Client: What surface of the target does this minibinder cover?

Consultant: It covers the N-terminal stretch of a CheW-like domain-containing protein from Planctopirus: a helix, a loop and a short strand. All structures and binding effects discussed here are computed predictions, not measurements.

Client: Here is the target: MNALHSLDALMNPFRSAAPLFTKAVHLPQAVTPEPYAGLLVHHEHMTVAMENFHKDRVDVEVLDRHLEGPILFRKIILRCSTSGVVVQFGLVRFDLRTVSQQVRDEIMAEETPLGRILINHNLLRHVDLNAILELSLGEELAALMEVPAGTTTYGRLATLFCDHQPAVDLLEVSRPLG

And here is the starting binder: GRLIIRLRNVSPNEPEIIRKAIKIALKVAEDYEGDHSGLDIELLPYRPAPKKYYAQVILGNELHIKEIR

Co-folded model of the target and the binder:
């Protein structure tokens, strides 16, 4: 059981000032509350799930990025196109060696959500749901999601598999929905 | 479960900060409803020098991140 270690590994490149979360609890999938269970406990990419749930298209915004050799780390949000509401926060670790230069160029353009790029190129084989987390939002994320610091929300750790290997490790955090 | 404290950019020669982190961890343990035993302190050597210090306290399935003063 390494969910909290996996979470720390994703946060580590972005430890600059204040923590992203003040508390994280690894939950069994079966006790994940609705509507978060429907939104997070599945094997699809989150862009589609967020668009279906919020009835709006979502745009990706890259808040920060860090490249260590061939490994790309990103801090991102998804924002609804019409409402302007931030509906998801994400941390990404992507081994760029697992994809072609054309795919790398699209990723580095920062215009299209990662899962959508992989699907468009027929690269995404499956999504493993690794863990569900209950999270207490730090000040930065709470401000982005327009809630008080310490507000509880839920997220997941997932791995995207491209062809024969794990390519992308993700933290995907829903805005608070209650 | 084990009570683990992870500290970044904290030197072994900074016993005041380590002592404060231990107090934070023990308070987390007081509020924890499960069993806990032992205390492990992990010093993670990173640069540059931080403006603030944070203790990562791991206990059971919970991670708590608390500012040290």
């Amino acid at each position: 059981m390494n969910a909290l270690h996996s979470l720390d590994a994703l946060m580590n490149p972005f430890r600059s000032a204040a923590p992203l979360f003040t508390k994280a609890v690894h939950l069994p999938q079966a006790v994940t509350p609705e509507p978060y269970a429907g939104l997070l406990v599945h094997h699809e990419h989150m862009t589609v799930a967020m668009e279906n749930f919020h009835k709006d298209r979502v745009d990706v915004e890259v808040l920060d990025r860090h490249l260590e050799g061939p490994i790309l780390f990103r801090k991102i949000i998804l924002r609804c196109s019409t409402s302007g509401v931030v509906v998801q926060f994400g941390l990404v670790r992507f081994d760029l060696r697992t994809v072609s230069q054309q795919v790398r160029d699209e990723i580095m353009a920062e215009e299209t959500p990662l899962g959508r790029i992989l699907i468009n190129h027929n690269l995404l084989r499956h999504v493993d749901l690794n863990a569900i987390l209950e999270l207490s939002l730090g000040e930065e994320l709470a401000a982005l999601m327009e809630v008080p610091a310490g507000t509880t929300t839920y997220g997941r750790l997932a791995t995207l598999f491209c062809d024969h290997q794990p390519a992308v490790d993700l933290l995907e955090v829903s805005r608070p929905l209650g | 479960g084990r009570l683990i404290i992870r500290l970044r950019n904290v030197s072994p020669n900074e016993p005041e900060i380590i002592r404060k982190a231990i107090k934070i961890a023990l308070k987390v343990a007081e509020d924890y409803e499960g069993d806990h035993s032992g205390l492990d302190i992990e010093l993670l050597p990173y640069r540059p020098a931080p403006k603030k210090y944070y203790a990562q306290v791991i206990l059971g399935n919970e991670l708590h991140i608390k500012e040290i003063r």

How do they meet?

Consultant: The binder's fourth strand and the loop before it pair with the backbone of target Thr22, Ala24 and His26, while other binder residues reach the helix and loop. Each design mutates the best binder so far, which we call the reference.

Client: Would Tyr54Phe with Gln56Ser help or hurt the interaction?

Consultant: Hurt, and badly, in the prediction. In the binder's third strand, Tyr54 lies against target Ala17 and Pro19 and hydrogen-bonds to the Ala17 backbone, while Gln56 bonds to target Asp8. Phenylalanine lacks the hydroxyl and serine has less reach, so either could be responsible. The variant has no reliable pose to check.

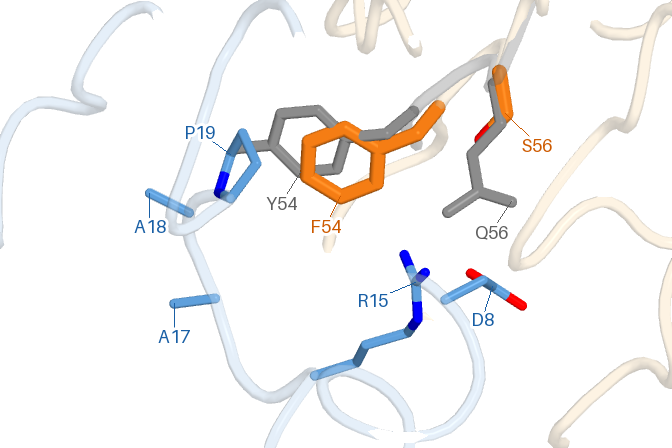
Tyr54Phe and Gln56Ser overlaid on the earlier pose near target Asp8, Ala17 and Pro19, with old side chains gray, new ones orange and target residues blue. Only one of the repeated predictions is pictured each time, with dashes for its possible hydrogen bonds; some don't hold up in repeat predictions, and the text doesn't count them.

Client: Is Pro48Ala enhancing, neutral or detrimental for affinity?

Consultant: Enhancing, as modelled, so it becomes the reference. Neither residue makes a steady target contact from this second-strand position, so contacts don't explain the gain. Replacing proline restores a backbone NH, which may suit the strand.

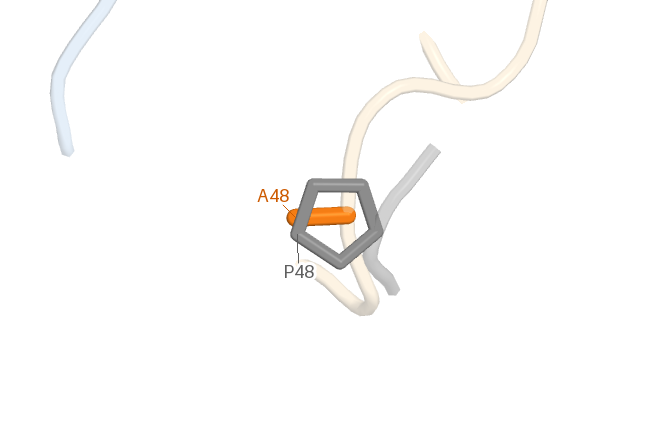
Pro48Ala, with no target residue near enough to draw.

Client: Should I expect Arg8Gln to leave binding intact, or change it?

Consultant: Expect it to stay about intact; the reference keeps Arg8. That loop arginine hydrogen-bonds to target Asn12 and rests against target Arg15, bringing positive charges together. Glutamine keeps the Arg15 contact but loses the bond. Relief of repulsion may offset that loss.

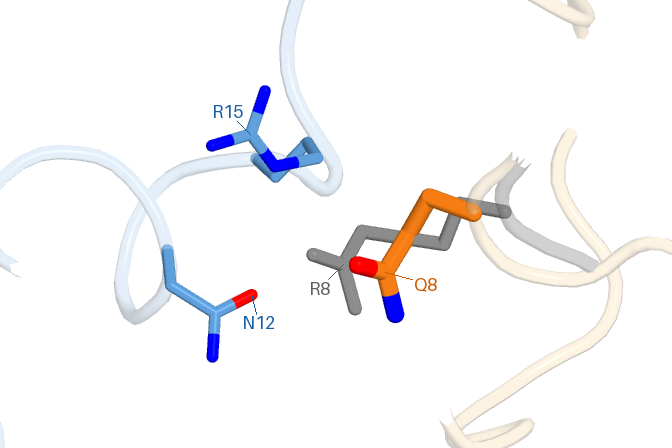
Arg8Gln beside target Asn12 and Arg15.

Client: If we swap in Gly60Val and Leu63Met, does the binder hold on any differently?

Consultant: Yes, it is predicted to hold far less well. Binder Gly60 only grazes target Leu4, while Leu63 sits against Leu4 and pairs with the target's Ala24 backbone. No trustworthy placement emerges afterward. Valine may strain the loop, or flexible methionine may fit less snugly; their effects can't be separated.

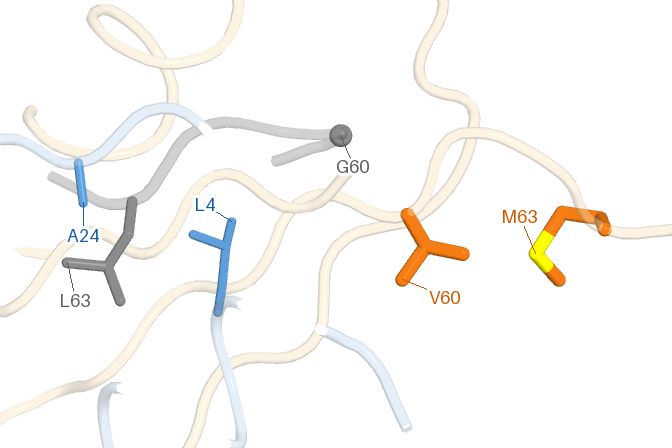
Gly60Val and Leu63Met overlaid on the earlier pose near target Leu4 and Ala24.

Client: How does Ile65Leu stack up against the reference?

Consultant: Behind it on predicted binding. Both residues touch target Pro19 and Thr22 and make the backbone hydrogen bond to Thr22, so the contacts offer no explanation. Isoleucine branches close to the backbone, which generally suits strands and may steady this one.

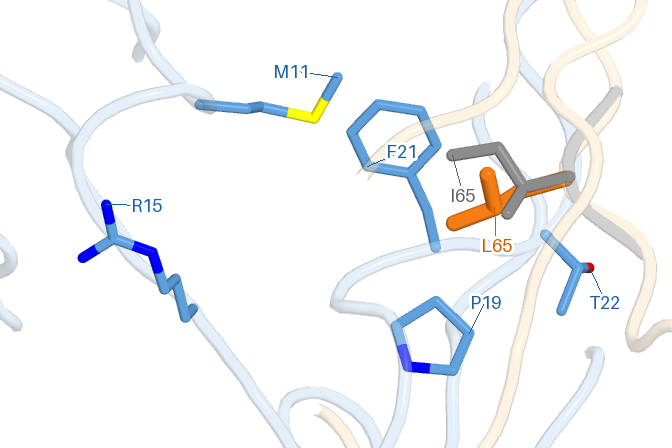
Ile65Leu near target Pro19, Phe21 and Thr22.

Client: Evaluate Arg8Ile together with Ile65Leu.

Consultant: It is expected to underperform the reference by a wide margin. Binder Ile8 still touches target Arg15 but cannot hydrogen-bond to Asn12. Leu65 retains that position's contacts, and binder Pro50 newly meets target Ala17. The drop exceeds that of Ile65Leu alone, suggesting an added cost for a nonpolar residue at this polar spot.

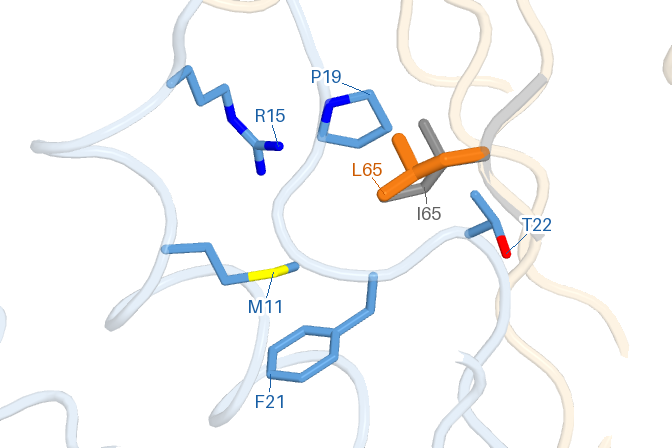
Ile65Leu from this pair, with target Pro19 and Thr22.

Client: Would Arg6Tyr with Leu63Glu help or hurt?

Consultant: Hurt severely, by prediction, leaving no dependable pose. Tyrosine cannot keep the salt bridge from binder Arg6 to target Asp8. Glutamate puts a negative charge where leucine meets the target's nonpolar Leu4, with acidic Asp8 nearby. Either change could account for the loss.

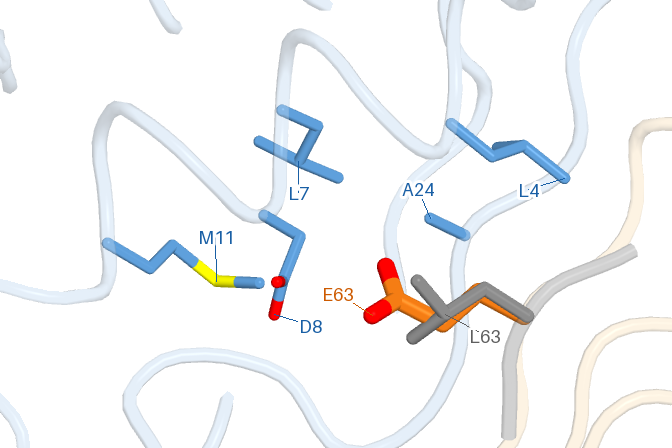
Leu63Glu overlaid on the earlier pose near target Leu4, Asp8 and Met11.

Client: How would you classify Tyr54Ala?

Consultant: Strongly detrimental to computed affinity. The reference tyrosine covers target Ala17, Ala18 and Pro19 and bonds to the Ala17 backbone. With alanine, the binder cannot be placed with confidence. This single mutation shows that the side chain matters, probably because a methyl group replaces neither the ring's surface nor its hydroxyl.

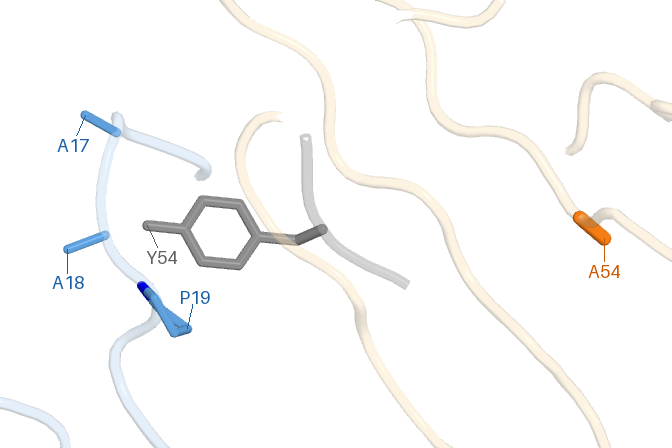
Tyr54Ala overlaid on the earlier pose beside target Ala17, Ala18 and Pro19.

Client: Should Asn61Ile with His64Tyr leave binding intact?

Consultant: No, expect a large change for the worse. Binder Asn61 holds the backbone of target His26 through both its own backbone and its side chain, and binder His64 leans on target Lys23. Isoleucine cannot supply that side-chain bond, and tyrosine adds bulk. The new pose is uncertain, as is each mutation's share.

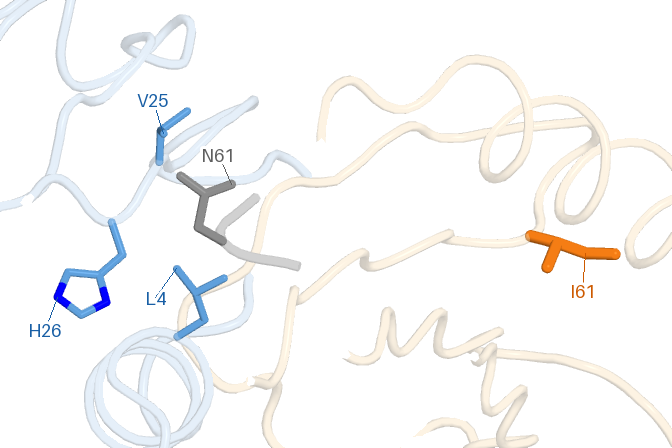
Asn61Ile overlaid on the earlier pose near target Val25 and His26.

Client: With Arg8Gln and Ile65Arg, does the binder hold on differently?

Consultant: Yes, its modelled hold weakens. Binder Arg65 gains a salt bridge to target Asp8 and contact with Met11, keeping Pro19 and the Thr22 backbone bond but no longer packing against Thr22. Binder Gln8 bonds to target Arg15 instead of Asn12, and binder Glu62 reaches target Lys23. Since Arg8Gln alone is about neutral, Arg65 is the likelier cause, despite its added contacts.

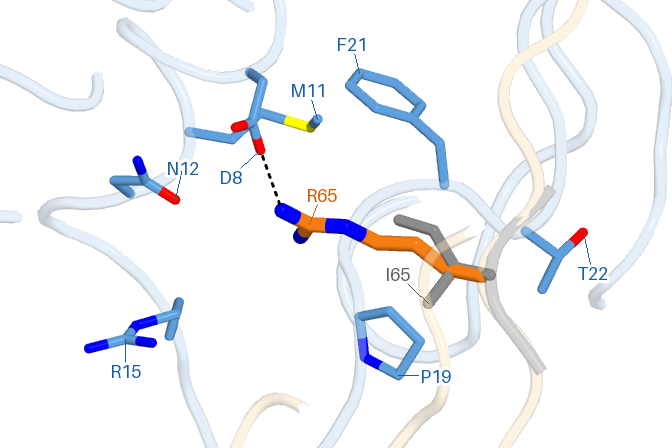
Ile65Arg among target Asp8, Met11, Pro19 and Thr22.

Client: Where does Asn61Phe stand against the reference?

Consultant: Far behind it in predicted binding, with no convincing pose. Phenylalanine cannot reproduce the asparagine side chain's hydrogen bond to the backbone of target His26, and its ring may also crowd the binder's loop.

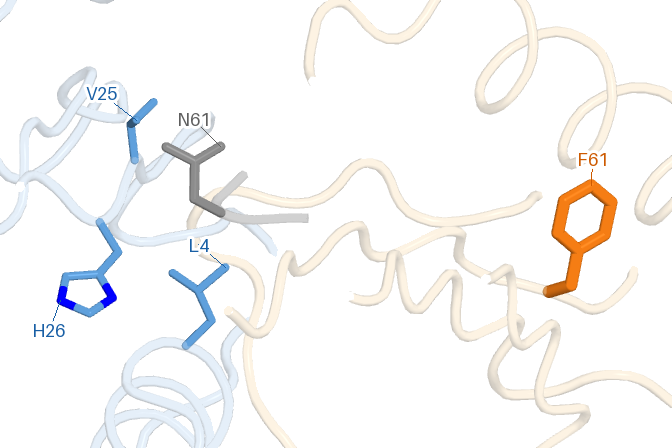
Asn61Phe overlaid on the earlier pose near target Leu4, Val25 and His26.

Client: What is your evaluation of Asn61His with His64Leu?

Consultant: It is predicted to underperform the reference. Binder His61 keeps the backbone pairing with target His26 but loses the side-chain bond, while Leu64 still meets target Lys23. The missing bond fits the other results at position 61, though Leu64 may contribute.

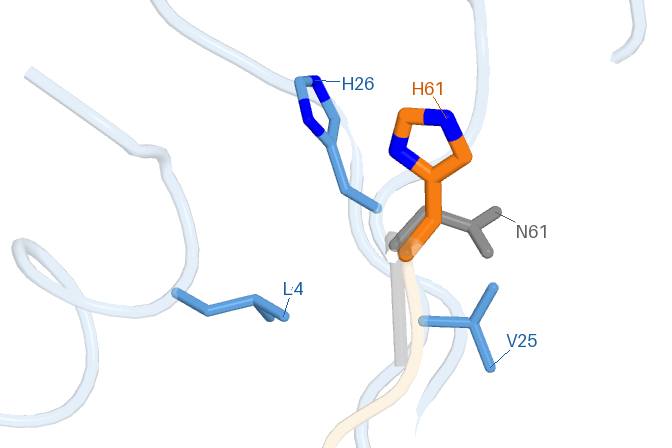
Asn61His beside target Val25 and His26.

Client: Would Arg8Gln with Lys51Asn help or hurt?

Consultant: Help greatly, according to the prediction, and both join Ala48 in the new reference. Binder Gln8 keeps the bond to target Asn12 without setting a positive charge beside Arg15. Loop position 51 has no steady target contact before or after. Elsewhere, binder Glu42 now touches and hydrogen-bonds to target His5, and binder Tyr46 lies against target Arg15.

Removing positive charge may let the second strand settle closer. But Arg8Gln alone changes little and Lys51Asn is not tested alone, so the credit stays with the pair.

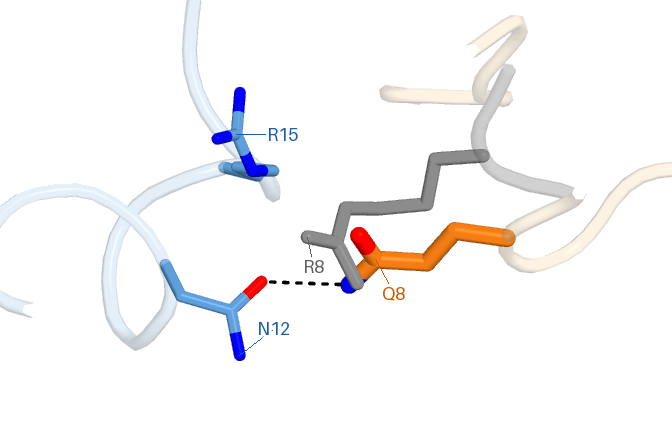
Arg8Gln from this pair, with target Asn12 and Arg15.

Client: Is Ala48Gln enhancing, neutral or detrimental?

Consultant: Very detrimental, as computed. Binder Ala48 now skims target Arg15, Ser16 and Ala17, whereas glutamine brushes only Ser16. Binder Gln8 gains contact with target Arg15, but Glu42 and Tyr46 lose their hold on the target. The longer side chain may prevent the second strand's close approach.

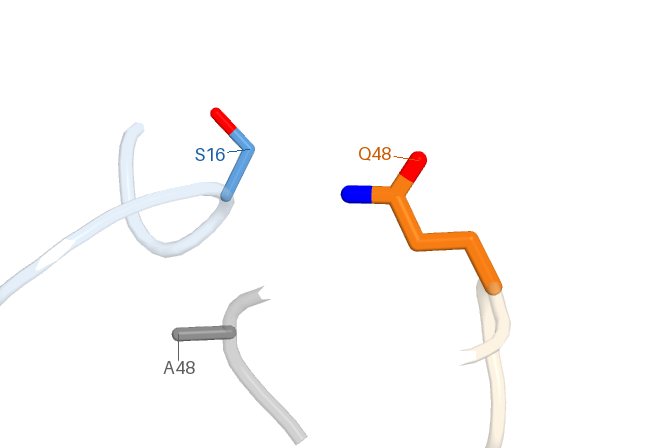
Ala48Gln near target Ser16, with the old binder overlaid on the new pose.

Client: Should I expect Glu62Pro with Ile65Leu to change binding?

Consultant: Yes, expect it to be much worse. In the reference, Glu62 rests on target Val25, and Ile65 meets target Pro19 and the Thr22 backbone. The variant has no reliable placement. Ile65Leu is already unfavorable in an earlier background, and proline may add to that by distorting the pairing strand.

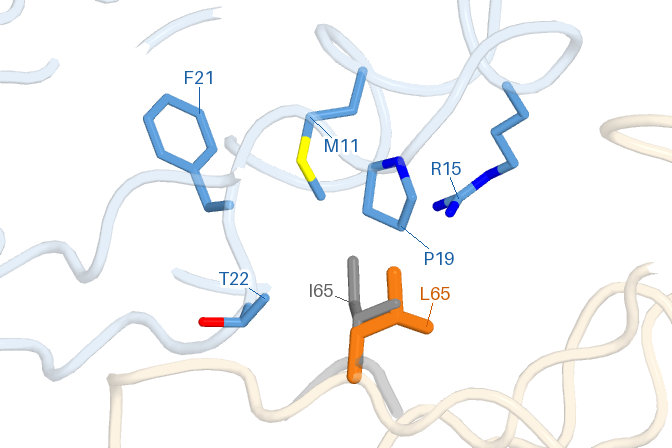
Ile65Leu overlaid on the earlier pose near target Pro19 and Thr22.

Client: If we swap in Tyr54Leu and Leu63Ile, is the hold any different?

Consultant: Yes, the predicted hold is far weaker. Binder Leu54 still touches target Pro19. Ile63 keeps target Leu4 and the Ala24 backbone bond but trades packing against Met11 for Ala24. Binder Arg47 and Ile65 gain contact with target Arg15 and Thr22 respectively, while the binder's Glu42 and Tyr46 contacts vanish. The binder seems to shift, and either mutation could drive that.

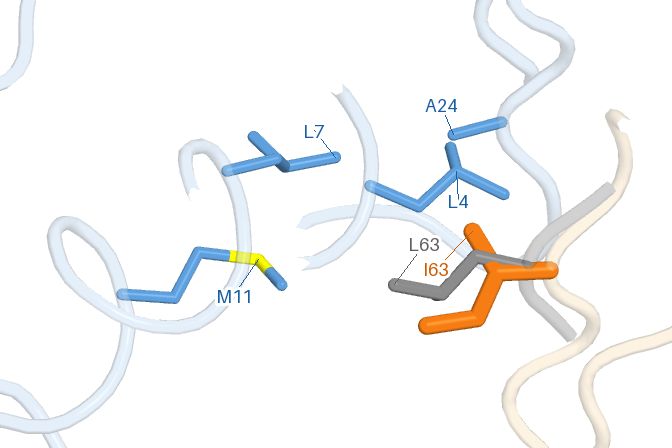
Leu63Ile among target Leu4, Leu7, Met11 and Ala24.

Client: How does Leu44Ala with Leu63Ile compare with the reference?

Consultant: It falls behind in the prediction. Binder Leu44 only brushes target Arg15, and alanine makes no steady contact. Ile63 again retains target Leu4 and the Ala24 bond while losing Met11. That repeated loss suggests leucine's shape reaches the helix better, although neither design isolates it.

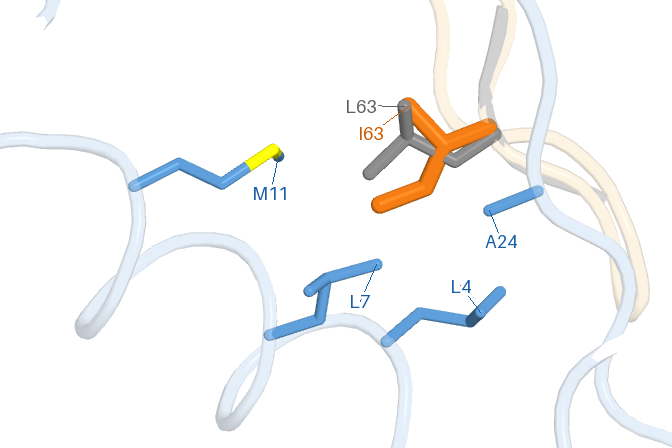
Leu63Ile from this pair, near target Leu4, Met11 and Ala24.

Client: Evaluate Leu63Trp against the reference.

Consultant: It is expected to underperform badly. Tryptophan keeps leucine's contacts, adds packing against target Leu7, Phe21, Lys23 and Ala24, and hydrogen-bonds to target Asp8. Binder Tyr54 also reaches target Ala18. Yet binder Glu42 loses target His5, and binder Tyr46 loses target Arg15. The large ring may gain local contact at the expense of the overall fit.

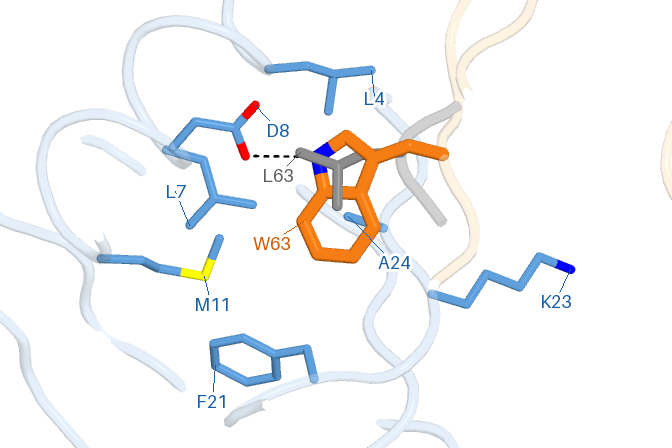
Leu63Trp among target Leu4, Leu7, Asp8, Met11 and Phe21.

Client: Which design is best overall?

Consultant: The one carrying Arg8Gln, Pro48Ala and Lys51Asn. It is predicted to bind far better than the start, with a confidently modelled interface.

Its sequence is: GRLIIRLQNVSPNEPEIIRKAIKIALKVAEDYEGDHSGLDIELLPYRAAPNKYYAQVILGNELHIKEIR

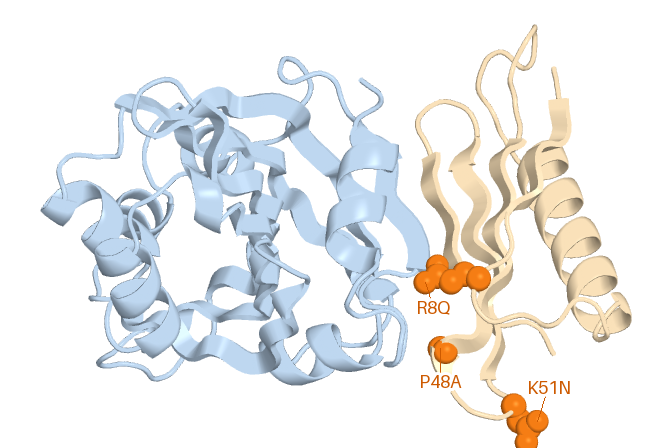
The final complex, with the target pale blue, the binder pale orange and the side chains from Arg8Gln, Pro48Ala and Lys51Asn as orange spheres.

Client: What does this target want from a binder?

Consultant: The predictions favor backbone pairing with target Thr22, Ala24 and His26, supported by closely fitted side chains. Those are a small amide at binder position 61 for the target's His26 backbone, leucine at 63 for target Leu4 and Met11, and isoleucine at 65 and tyrosine at 54 for target Pro19.

Around that core, they favor a small residue at 48 and neutral, polar residues at 8 and 51 together. The best design also hydrogen-bonds Gln56 to target Asp8 and Arg15, and Glu42 to target His5, while Tyr46 covers target Arg15 and Ile58 meets target Leu4, though none of those binder positions is tested alone.

They disfavor nonpolar replacements at 61, a bulky ring at 63 and losing the ring at 54. From paired mutations, charge at 63 or 65 and proline at 62 also look risky. Extra contacts at one position count for little in these predictions when the rest of the interface slips.